Biochemist: An arginine sits on a helix beside two glutamates at this site, on a bacterial CGGC domain-containing protein. The binder is a nanobody, numbered sequentially along its chain.

The target reads: MVKVGIIRCQQTEDTCPGTSCFVARDHGAAHFQPLGETSVVGFVSCGGCSGRRAVQRAQLLARKGAEVIMLSTCMVRGSYGGTMTCPYIGPMREAIERVTGLPIVNGTH

The starting nanobody reads: QVQLVESGGGLVQAGGSLRLSCAASGIRFRSSLLAWYRQDPGKQRALVARIIGTSNTYYDDSVKGRFTISRDNAKNTVHLQMNSLKPEDTAVYYCNADDLYRYEEYWGQGTQVTVSS

Co-folded model of the target and the binder:
């Protein structure tokens, strides 16, 4: 069982409550498939643009037992409710990897 | 260019030990699920050991307590310490990396392990 922390885009919260992330998790599909059986330690938004809070939230997920940080598909590739990807995703995920030392999964569904 | 290069295989007597190593380049190593598989002639590759992060490990029941998978993120290497080897451990062993960041899977060329009785 792999313990995962999920960070999603705050900009899409009004249009996407994370349903597709949990459907993918429940079926072991998409970016969950290589992880096998998983337990979600937490599901948080990035906390706003620039990504400073996302790094802090990734650290909290790690302290709560996350072994992998998953970045939601809507953050990485956008969603039908959000028409563009997060412009800070590159620096943000580099900082998350550096600060937590954890594997980064670049998408959920 | 992605490369996974195995080393450390060979011939050993039953009860002996081998340490397999796999040097990786061109992948997001810290964000990769790393594994060792074995393949017997005419069969599909079978998972022997897997590691994600620094401590989440899995072992096939036939090797538990004898084999240890480990990774060195500074050197981009994954190892399989094989102790108390048995003739049935004879196979070609493959390094596998599943790059979770790129969503891409890679395989090494394989290294032969032969255990004589």
């Amino acid at each position: 069982m792999v313990k995962v922390g999920i960070i999603r885009c705050q900009q899409t919260e009004d249009t996407c409550p994370g349903t597709s992330c949990f459907v993918a998790r429940d079926h072991g599909a998409a970016h969950f498939q290589p992880l096998g059986e998983t337990s979600v330690v937490g599901f948080v938004s990035c906390g706003g643009c620039s990504g400073r809070r996302a790094v802090q939230r990734a650290q909290l997920l790690a302290r709560k037992g996350a072994e992998v940080i998953m970045l939601s598909t809507c953050m990485v590739r956008g969603s039908y409710g959000g028409t563009m990807t997060c412009p800070y995703i590159g620096p943000m995920r580099e900082a998350i990897e550096r600060v937590t030392g954890l594997p980064i999964v670049n998408g959920t569904h | 260019q992605v490369q996974l290069v195995e080393s450390g295989g060979g011939l050993v007597q039953a009860g002996g030990s081998l340490r397999l190593s796999c040097a990786a380049s061109g992948i997001r190593f810290r964000s990769s699920l790393l594994a060792w598989y074995r393949q017997d002639p005419g069969k599909q590759r079978a998972l022997v050991a897997r590691i994600i992060g620094t401590s989440n490990t899995y072992y096939d029941d036939s090797v538990k307590g004898r084999f240890t998978i480990s990774r060195d993120n500074a050197k981009n290497t994954v190892h399989l310490q094989m102790n108390s080897l048995k003739p049935e451990d004879t196979a070609v062993y493959y390094c596998n990396a599943d790059d979770l960041y790129r969503y891409e899977e890679y395989w090494g060329q394989g290294t032969q392990v032969t255990v004589s009785s």

Structural biologist: That is the target's Arg93, with Glu94 and Glu97. Nearby lie its Pro34 and Leu35 and a strand running from Ile104 to Asn106. Every structure and outcome here is computed, not measured.

Biochemist: The first trial edits the nanobody's Arg28 to Asn, Ile52 to Thr and Leu100 to Thr. What do the originals touch?

Structural biologist: Arg28, in CDR1, forms salt bridges with target Glu94 and Glu97, and Ile52, in CDR2, meets target Val2. Leu100, in CDR3, lies against target Pro34, Leu35 and Val105, its backbone hydrogen-bonded to Asn106. Predicted affinity is far lower, and no reliable complex emerges. Removing charge and hydrophobic surface together may be responsible.

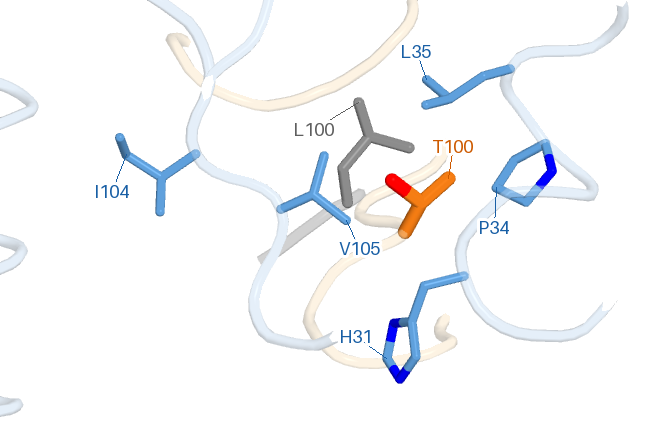
Leu100 to Thr, overlaid on the earlier pose near target Pro34, Leu35 and Val105, with the old side chain gray, the new orange and the target blue. Throughout, dashed lines are the polar contacts of just the one model drawn; only those that persist from model to model count as bonds in the text.

Biochemist: And Tyr103 to His, in CDR3?

Structural biologist: The tyrosine touches target Ala30 and His31, hydrogen-bonding to Ala30's backbone. The variant is predicted to bind more tightly and becomes the incumbent. Its histidine hydrogen-bonds to target His31 and the Asn106 backbone, so the smaller polar ring probably fits better, even though Leu100 leaves target Leu35 and Tyr101 loses a backbone bond.

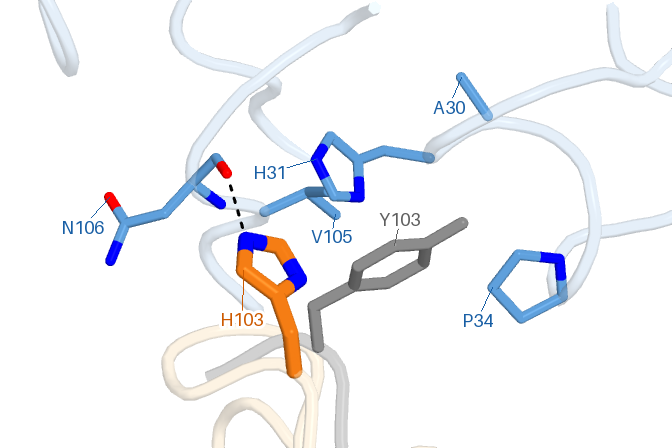
Tyr103 to His beside target Ala30, His31 and Asn106.

Biochemist: What about Arg28 to Asn, Arg50 to Lys and Leu100 to Phe?

Structural biologist: Arg28 holds its salt bridges, Leu100 meets target Pro34 and Val105, and Arg50, in CDR2, grazes target Val2, Pro34 and Leu35. Predicted affinity is much lower. Phe100 adds target Leu35 and Pro103, but neither Asn28 nor Lys50 keeps a lasting contact, and hydrogen bonds disappear elsewhere. Those losses may outweigh the extra packing.

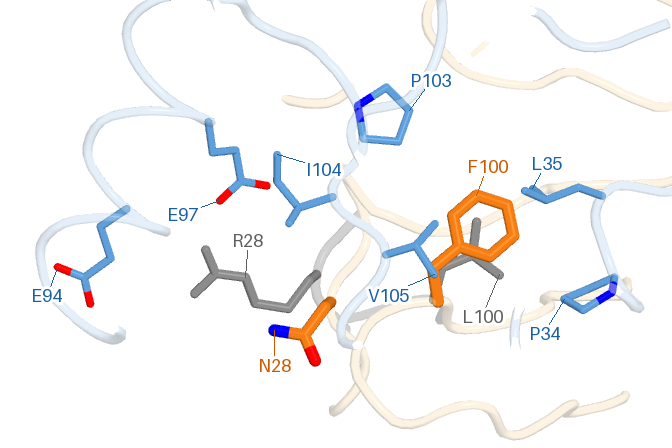
Leu100 to Phe and Arg28 to Asn, with target Pro34, Leu35, Glu94 and Glu97.

Biochemist: Ser31 to Tyr, Ile52 to Leu and Leu100 to Glu?

Structural biologist: Ser31, in CDR1, rests against target Pro103 and Ile104, hydrogen-bonding to Glu97 and the Ile104 backbone. Ile52 meets target Val2 and Val68, and Leu100 its nonpolar patch. This variant is predicted to bind far more weakly, with no dependable placement. A carboxylate on that patch or crowding by tyrosine could each explain it.

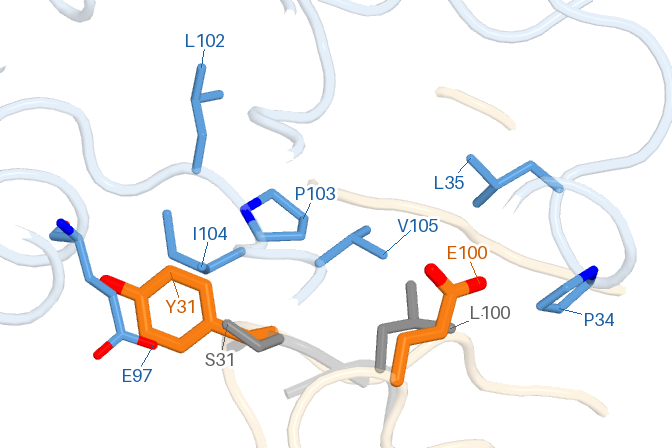
Leu100 to Glu and Ser31 to Tyr, overlaid on the earlier pose near target Pro34, Glu97 and Ile104.

Biochemist: Suppose Arg28 goes to Asp, Ser31 to Asn and His103 back to Tyr.

Structural biologist: Arg28 and Ser31 share target Glu97, while His103 bonds to target His31 and Asn106. Predicted affinity is far lower, and the pose is unresolved. Aspartate may be repelled by the glutamates, and the histidine's benefit is presumably lost too.

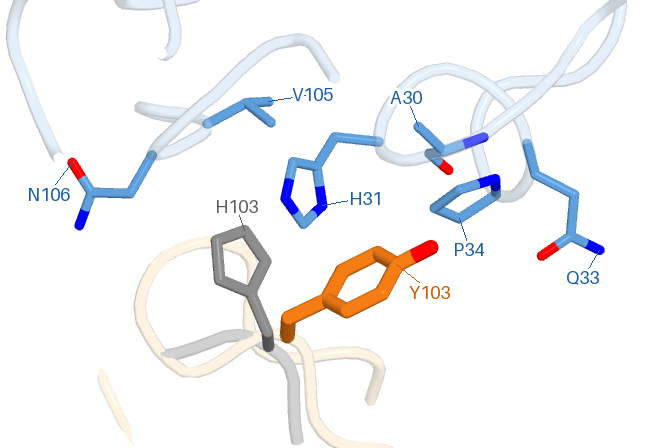
His103 to Tyr, overlaid on the earlier pose near target Ala30, His31 and Asn106.

Biochemist: What does Leu100 to Tyr do alone?

Structural biologist: Leucine sits against target Pro34 and Val105. This single edit leaves predicted affinity far lower, without a credible complex. The patch may suit leucine's branched shape much better than a long, flat ring with a polar tip.

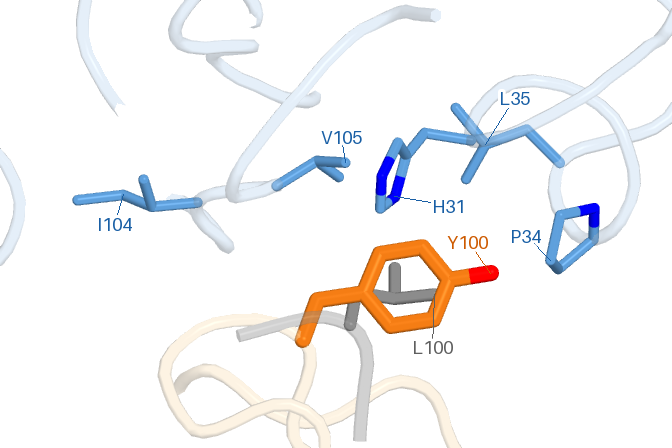
Leu100 to Tyr beside target Pro34, Leu35 and Val105.

Biochemist: And Ser31 to Asn alone?

Structural biologist: Serine bonds to target Glu97 and the Ile104 backbone. The variant is predicted to bind more weakly. Asparagine keeps Ile104 but loses Glu97. Meanwhile the nanobody's Tyr101 loses its hydrogen bond to target Arg93 and its packing against Ile104, and Arg28 approaches the like-charged Arg93. The larger side chain may be unsettling its neighbours.

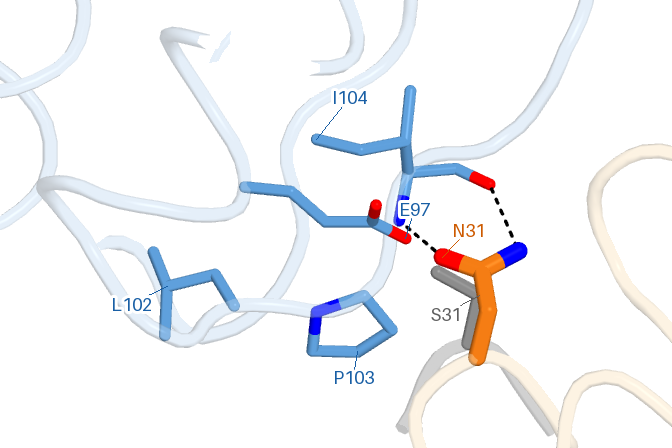
Ser31 to Asn beside target Glu97, Pro103 and Ile104.

Biochemist: Ile52 to Leu by itself?

Structural biologist: Isoleucine touches target Val2 and Val68. Predicted affinity is essentially unchanged, so the incumbent stays. Leucine keeps Val2 and trades Val68 for Pro103, apparently an even exchange of nonpolar surface.

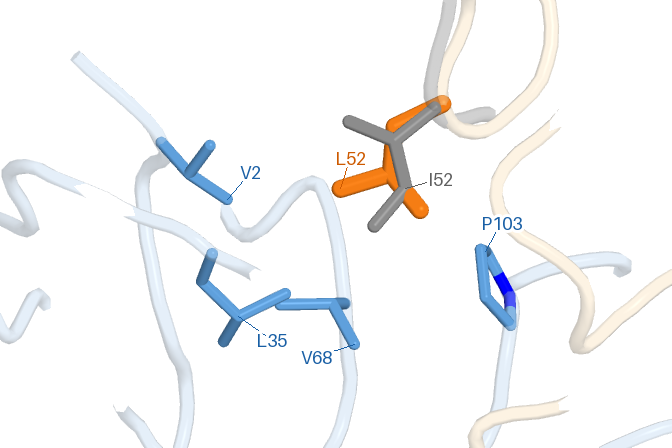
Ile52 to Leu among target Val2, Val68 and Pro103.

Biochemist: Now combine Arg28 to Asp, Ser31 to Asn and Ile52 to Leu.

Structural biologist: The originals engage the target's glutamates, Ile104 and valines, respectively. The combination is predicted to bind far more weakly. Asp28 gains a salt bridge with target Arg93 but lies near the like-charged Glu97, and Tyr101 again loses its bond to Arg93. The other edits cost less individually, so the charge reversal probably deepens the loss.

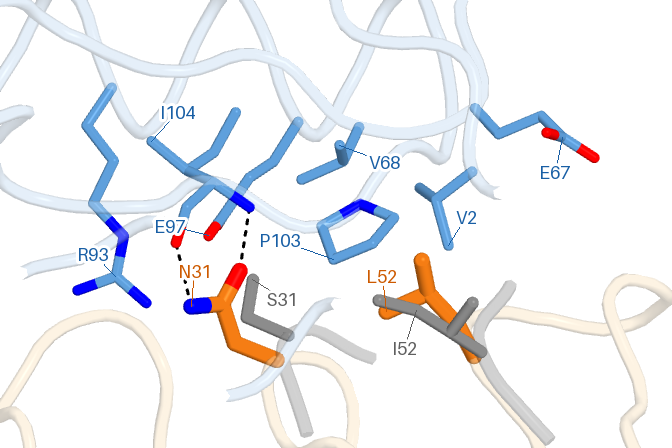
Ser31 to Asn and Ile52 to Leu, with target Val2, Glu97, Pro103 and Ile104.

Biochemist: How about Gly53 to His and Thr54 to Ser in CDR2, with Asp98 to Phe in CDR3?

Structural biologist: Gly53 only brushes target Pro103, Asp98 skims target Pro34, and Thr54 has no persistent partner. Predicted affinity is higher, making this the incumbent. His53 hydrogen-bonds to target Glu67, Phe98 lies against Pro34, and Ser54 stays free. The nanobody's Leu33 and Leu100 gain contact with target Leu35, although CDR3 loses hydrogen bonds to His31 and Asn106. Filling underused positions probably helps, but no edit is isolated.

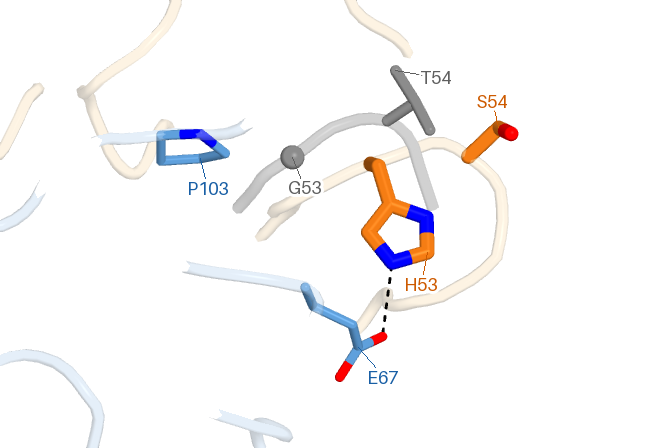
Gly53 to His and Thr54 to Ser near target Glu67 and Pro103.

Biochemist: Leu33 to Tyr, Ile52 to Ser and Tyr101 to Phe?

Structural biologist: Leu33, in CDR1, covers target Pro34 and Leu35, and Ile52 meets Val2. Tyr101, in CDR3, lies against target Arg93 and Ile104, hydrogen-bonding to both. Predicted affinity is much lower, and the nanobody finds no convincing position. Crowding at 33, lost packing at 52 or the missing hydroxyl could contribute.

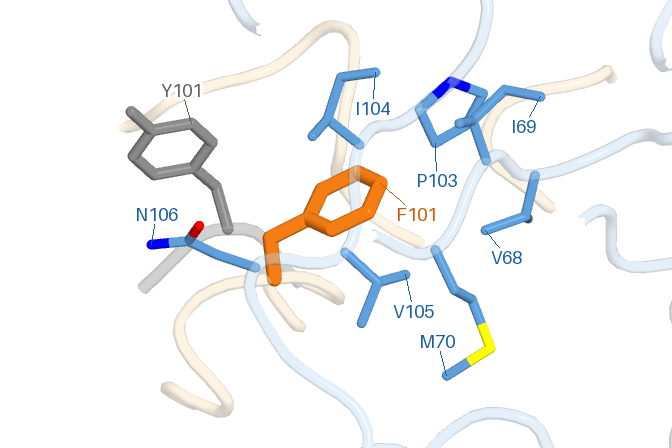
Tyr101 to Phe, overlaid on the earlier pose near target Ile104, Val105 and Asn106.

Biochemist: Take Arg28 to Asp, Phe98 to Leu and Leu100 to Gly.

Structural biologist: Arg28 pairs with target Glu97, Phe98 touches target Pro34, and Leu100 spans Pro34, Leu35 and Val105. The variant is predicted to bind far more weakly, its placement uncertain. Glycine would uncover the patch and loosen the loop, while aspartate would face an acid.

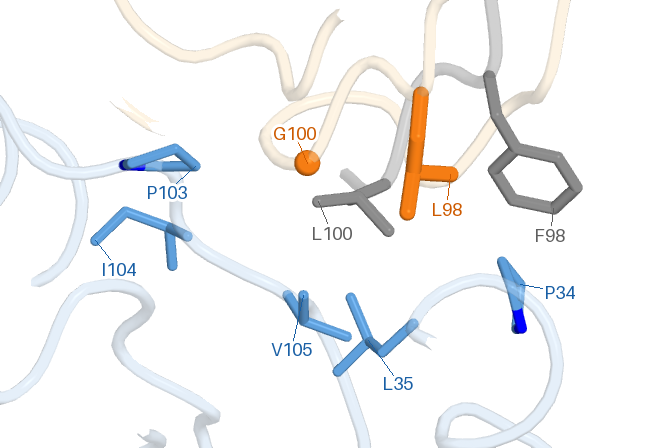
Leu100 to Gly and Phe98 to Leu beside target Pro34, Leu35 and Val105.

Biochemist: Arg30 to Met, Ser31 to Phe and Leu100 to Tyr?

Structural biologist: Arg30, in CDR1, hardly reaches target Glu97 and Pro103, Ser31 bonds to Glu97 and Ile104, and Leu100 covers its patch. Predicted affinity is far lower, with no trustworthy structure. Tyr100 alone has that effect on an earlier incumbent, so the other edits cannot be judged.

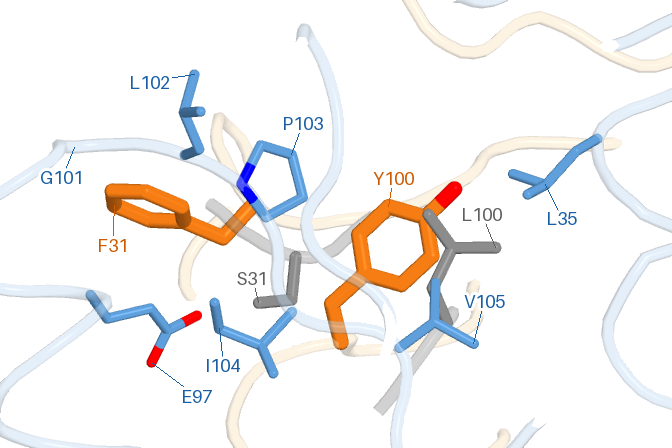
Leu100 to Tyr and Ser31 to Phe near target Leu35, Glu97 and Ile104.

Biochemist: What of Ser31 to Asn, Asn56 to Ser and Phe98 to His?

Structural biologist: Ser31 bonds as before, and Phe98 meets target Pro34. Asn56, in CDR2, hydrogen-bonds to target Glu67 and the Met1 backbone. This one is predicted to bind more weakly. Ser56 keeps only Glu67, His98 retains Pro34, and Asn31 loses Glu97. His53 also loses its bond to Glu67, and Leu100 leaves Pro34 and Leu35, so the cost may be spread widely.

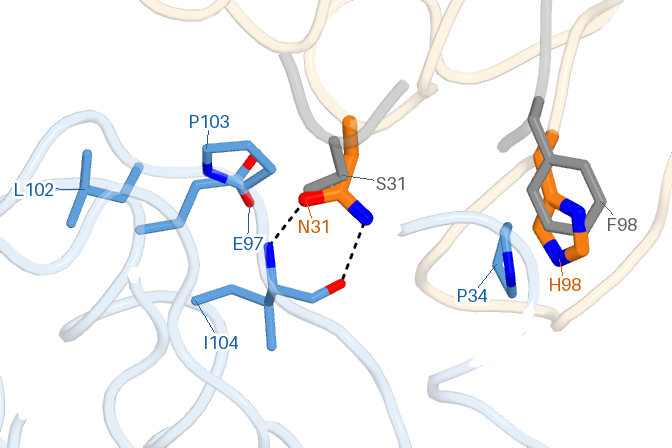
Ser31 to Asn and Phe98 to His, with target Pro34, Glu97 and Ile104.

Biochemist: And Ser31 to Gly?

Structural biologist: Serine has those hydrogen bonds to target Glu97 and Ile104. Predicted affinity stays about level, and the incumbent stands. Glycine merely grazes target Pro103, so serine's bonds seem dispensable. That suggests asparagine's earlier cost comes from its fit rather than the missing Glu97 bond.

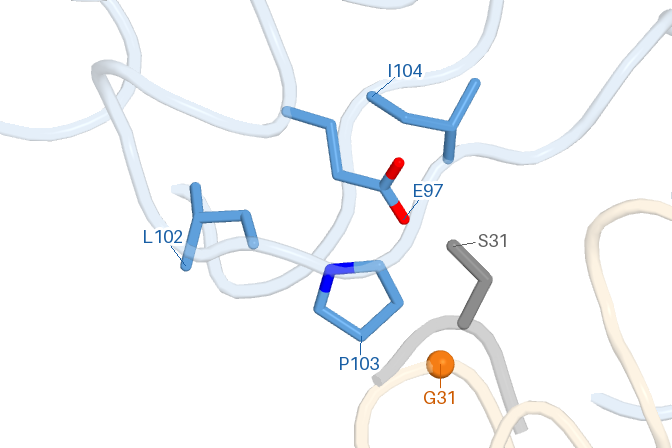
Ser31 to Gly beside target Glu97, Pro103 and Ile104.

Biochemist: Ser31 to Asn, Ile52 to Leu and Tyr101 to Trp?

Structural biologist: Ser31 touches target Glu97, Pro103 and Ile104, Ile52 touches Val2, and Tyr101 holds Arg93 and Ile104. The variant is predicted to bind more tightly and takes over as incumbent. Trp101 gives up tyrosine's hydrogen bonds but spreads across target Leu71, Ile89, Arg93, Ile104, Val105 and Asn106. Asn31 keeps its bond to Ile104, and Leu52 meets Val2 and Val68. Neither of those edits helps alone earlier, so the broad indole is the likeliest cause, though it is never tested separately.

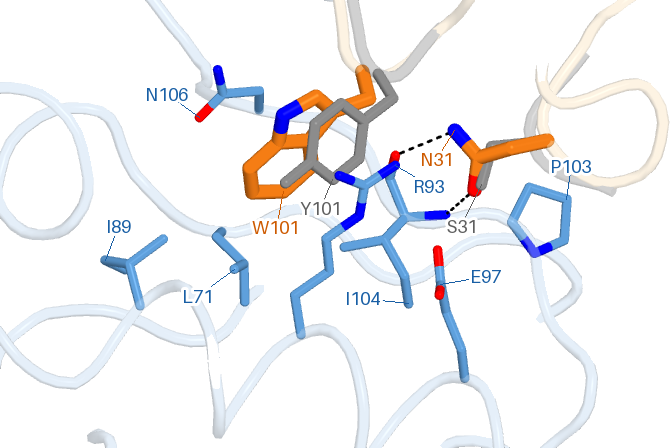
Tyr101 to Trp and Ser31 to Asn among target Leu71, Ile89, Arg93 and Ile104.

Biochemist: Leu100 to Pro?

Structural biologist: Leucine covers target Pro34, Leu35 and Val105. Predicted affinity is far lower. Proline touches Ile104 and Val105 and makes a backbone bond with Asn106, but abandons Pro34 and Leu35. Arg28 also loses target Glu94, and Asn31 its bond to Ile104. The short, rigid ring probably cannot fill leucine's space and may distort the loop.

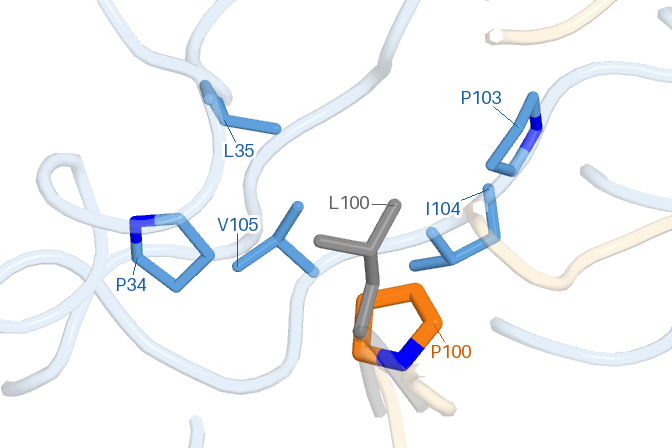
Leu100 to Pro beside target Pro34, Leu35, Ile104 and Val105.

Biochemist: Which design comes out best overall?

Structural biologist: The Trp101 incumbent, which also carries Asn31, Leu52, His53, Ser54, Phe98 and His103. Its predicted affinity is far higher than the starting design's, with moderate confidence in the interface.

It reads: QVQLVESGGGLVQAGGSLRLSCAASGIRFRNSLLAWYRQDPGKQRALVARILHSSNTYYDDSVKGRFTISRDNAKNTVHLQMNSLKPEDTAVYYCNAFDLWRHEEYWGQGTQVTVSS

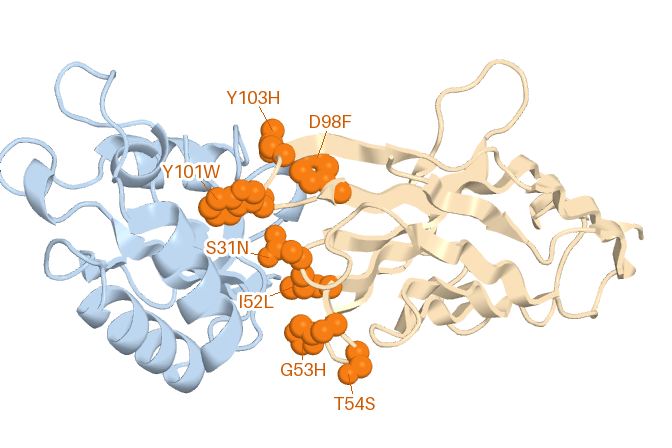
The final complex, with the target pale blue, the nanobody pale orange and side chains that differ from the start as orange spheres.

Biochemist: So what does this target want from a binder?

Structural biologist: The predictions favor a nonpolar centre supplied by CDR3: leucine at 100 over target Pro34, Leu35 and Val105, and a broad aromatic at 101 reaching Leu71, Ile89 and Arg93. Histidine beats tyrosine at 103, beside target His31. Around that centre, they favor arginine at 28 facing the glutamates, isoleucine or leucine at 52 against Val2, and hydrogen-bond donors at 53 and 56 for Glu67, with phenylalanine at 98 against Pro34. Apart from 52, those outer preferences rest on combined edits.

They argue most strongly against replacing Leu100, since every variant that does so is predicted to bind far more weakly. An acid at 28, a small polar residue at 52 and an aromatic at 31 also look unfavorable, though none is tested alone.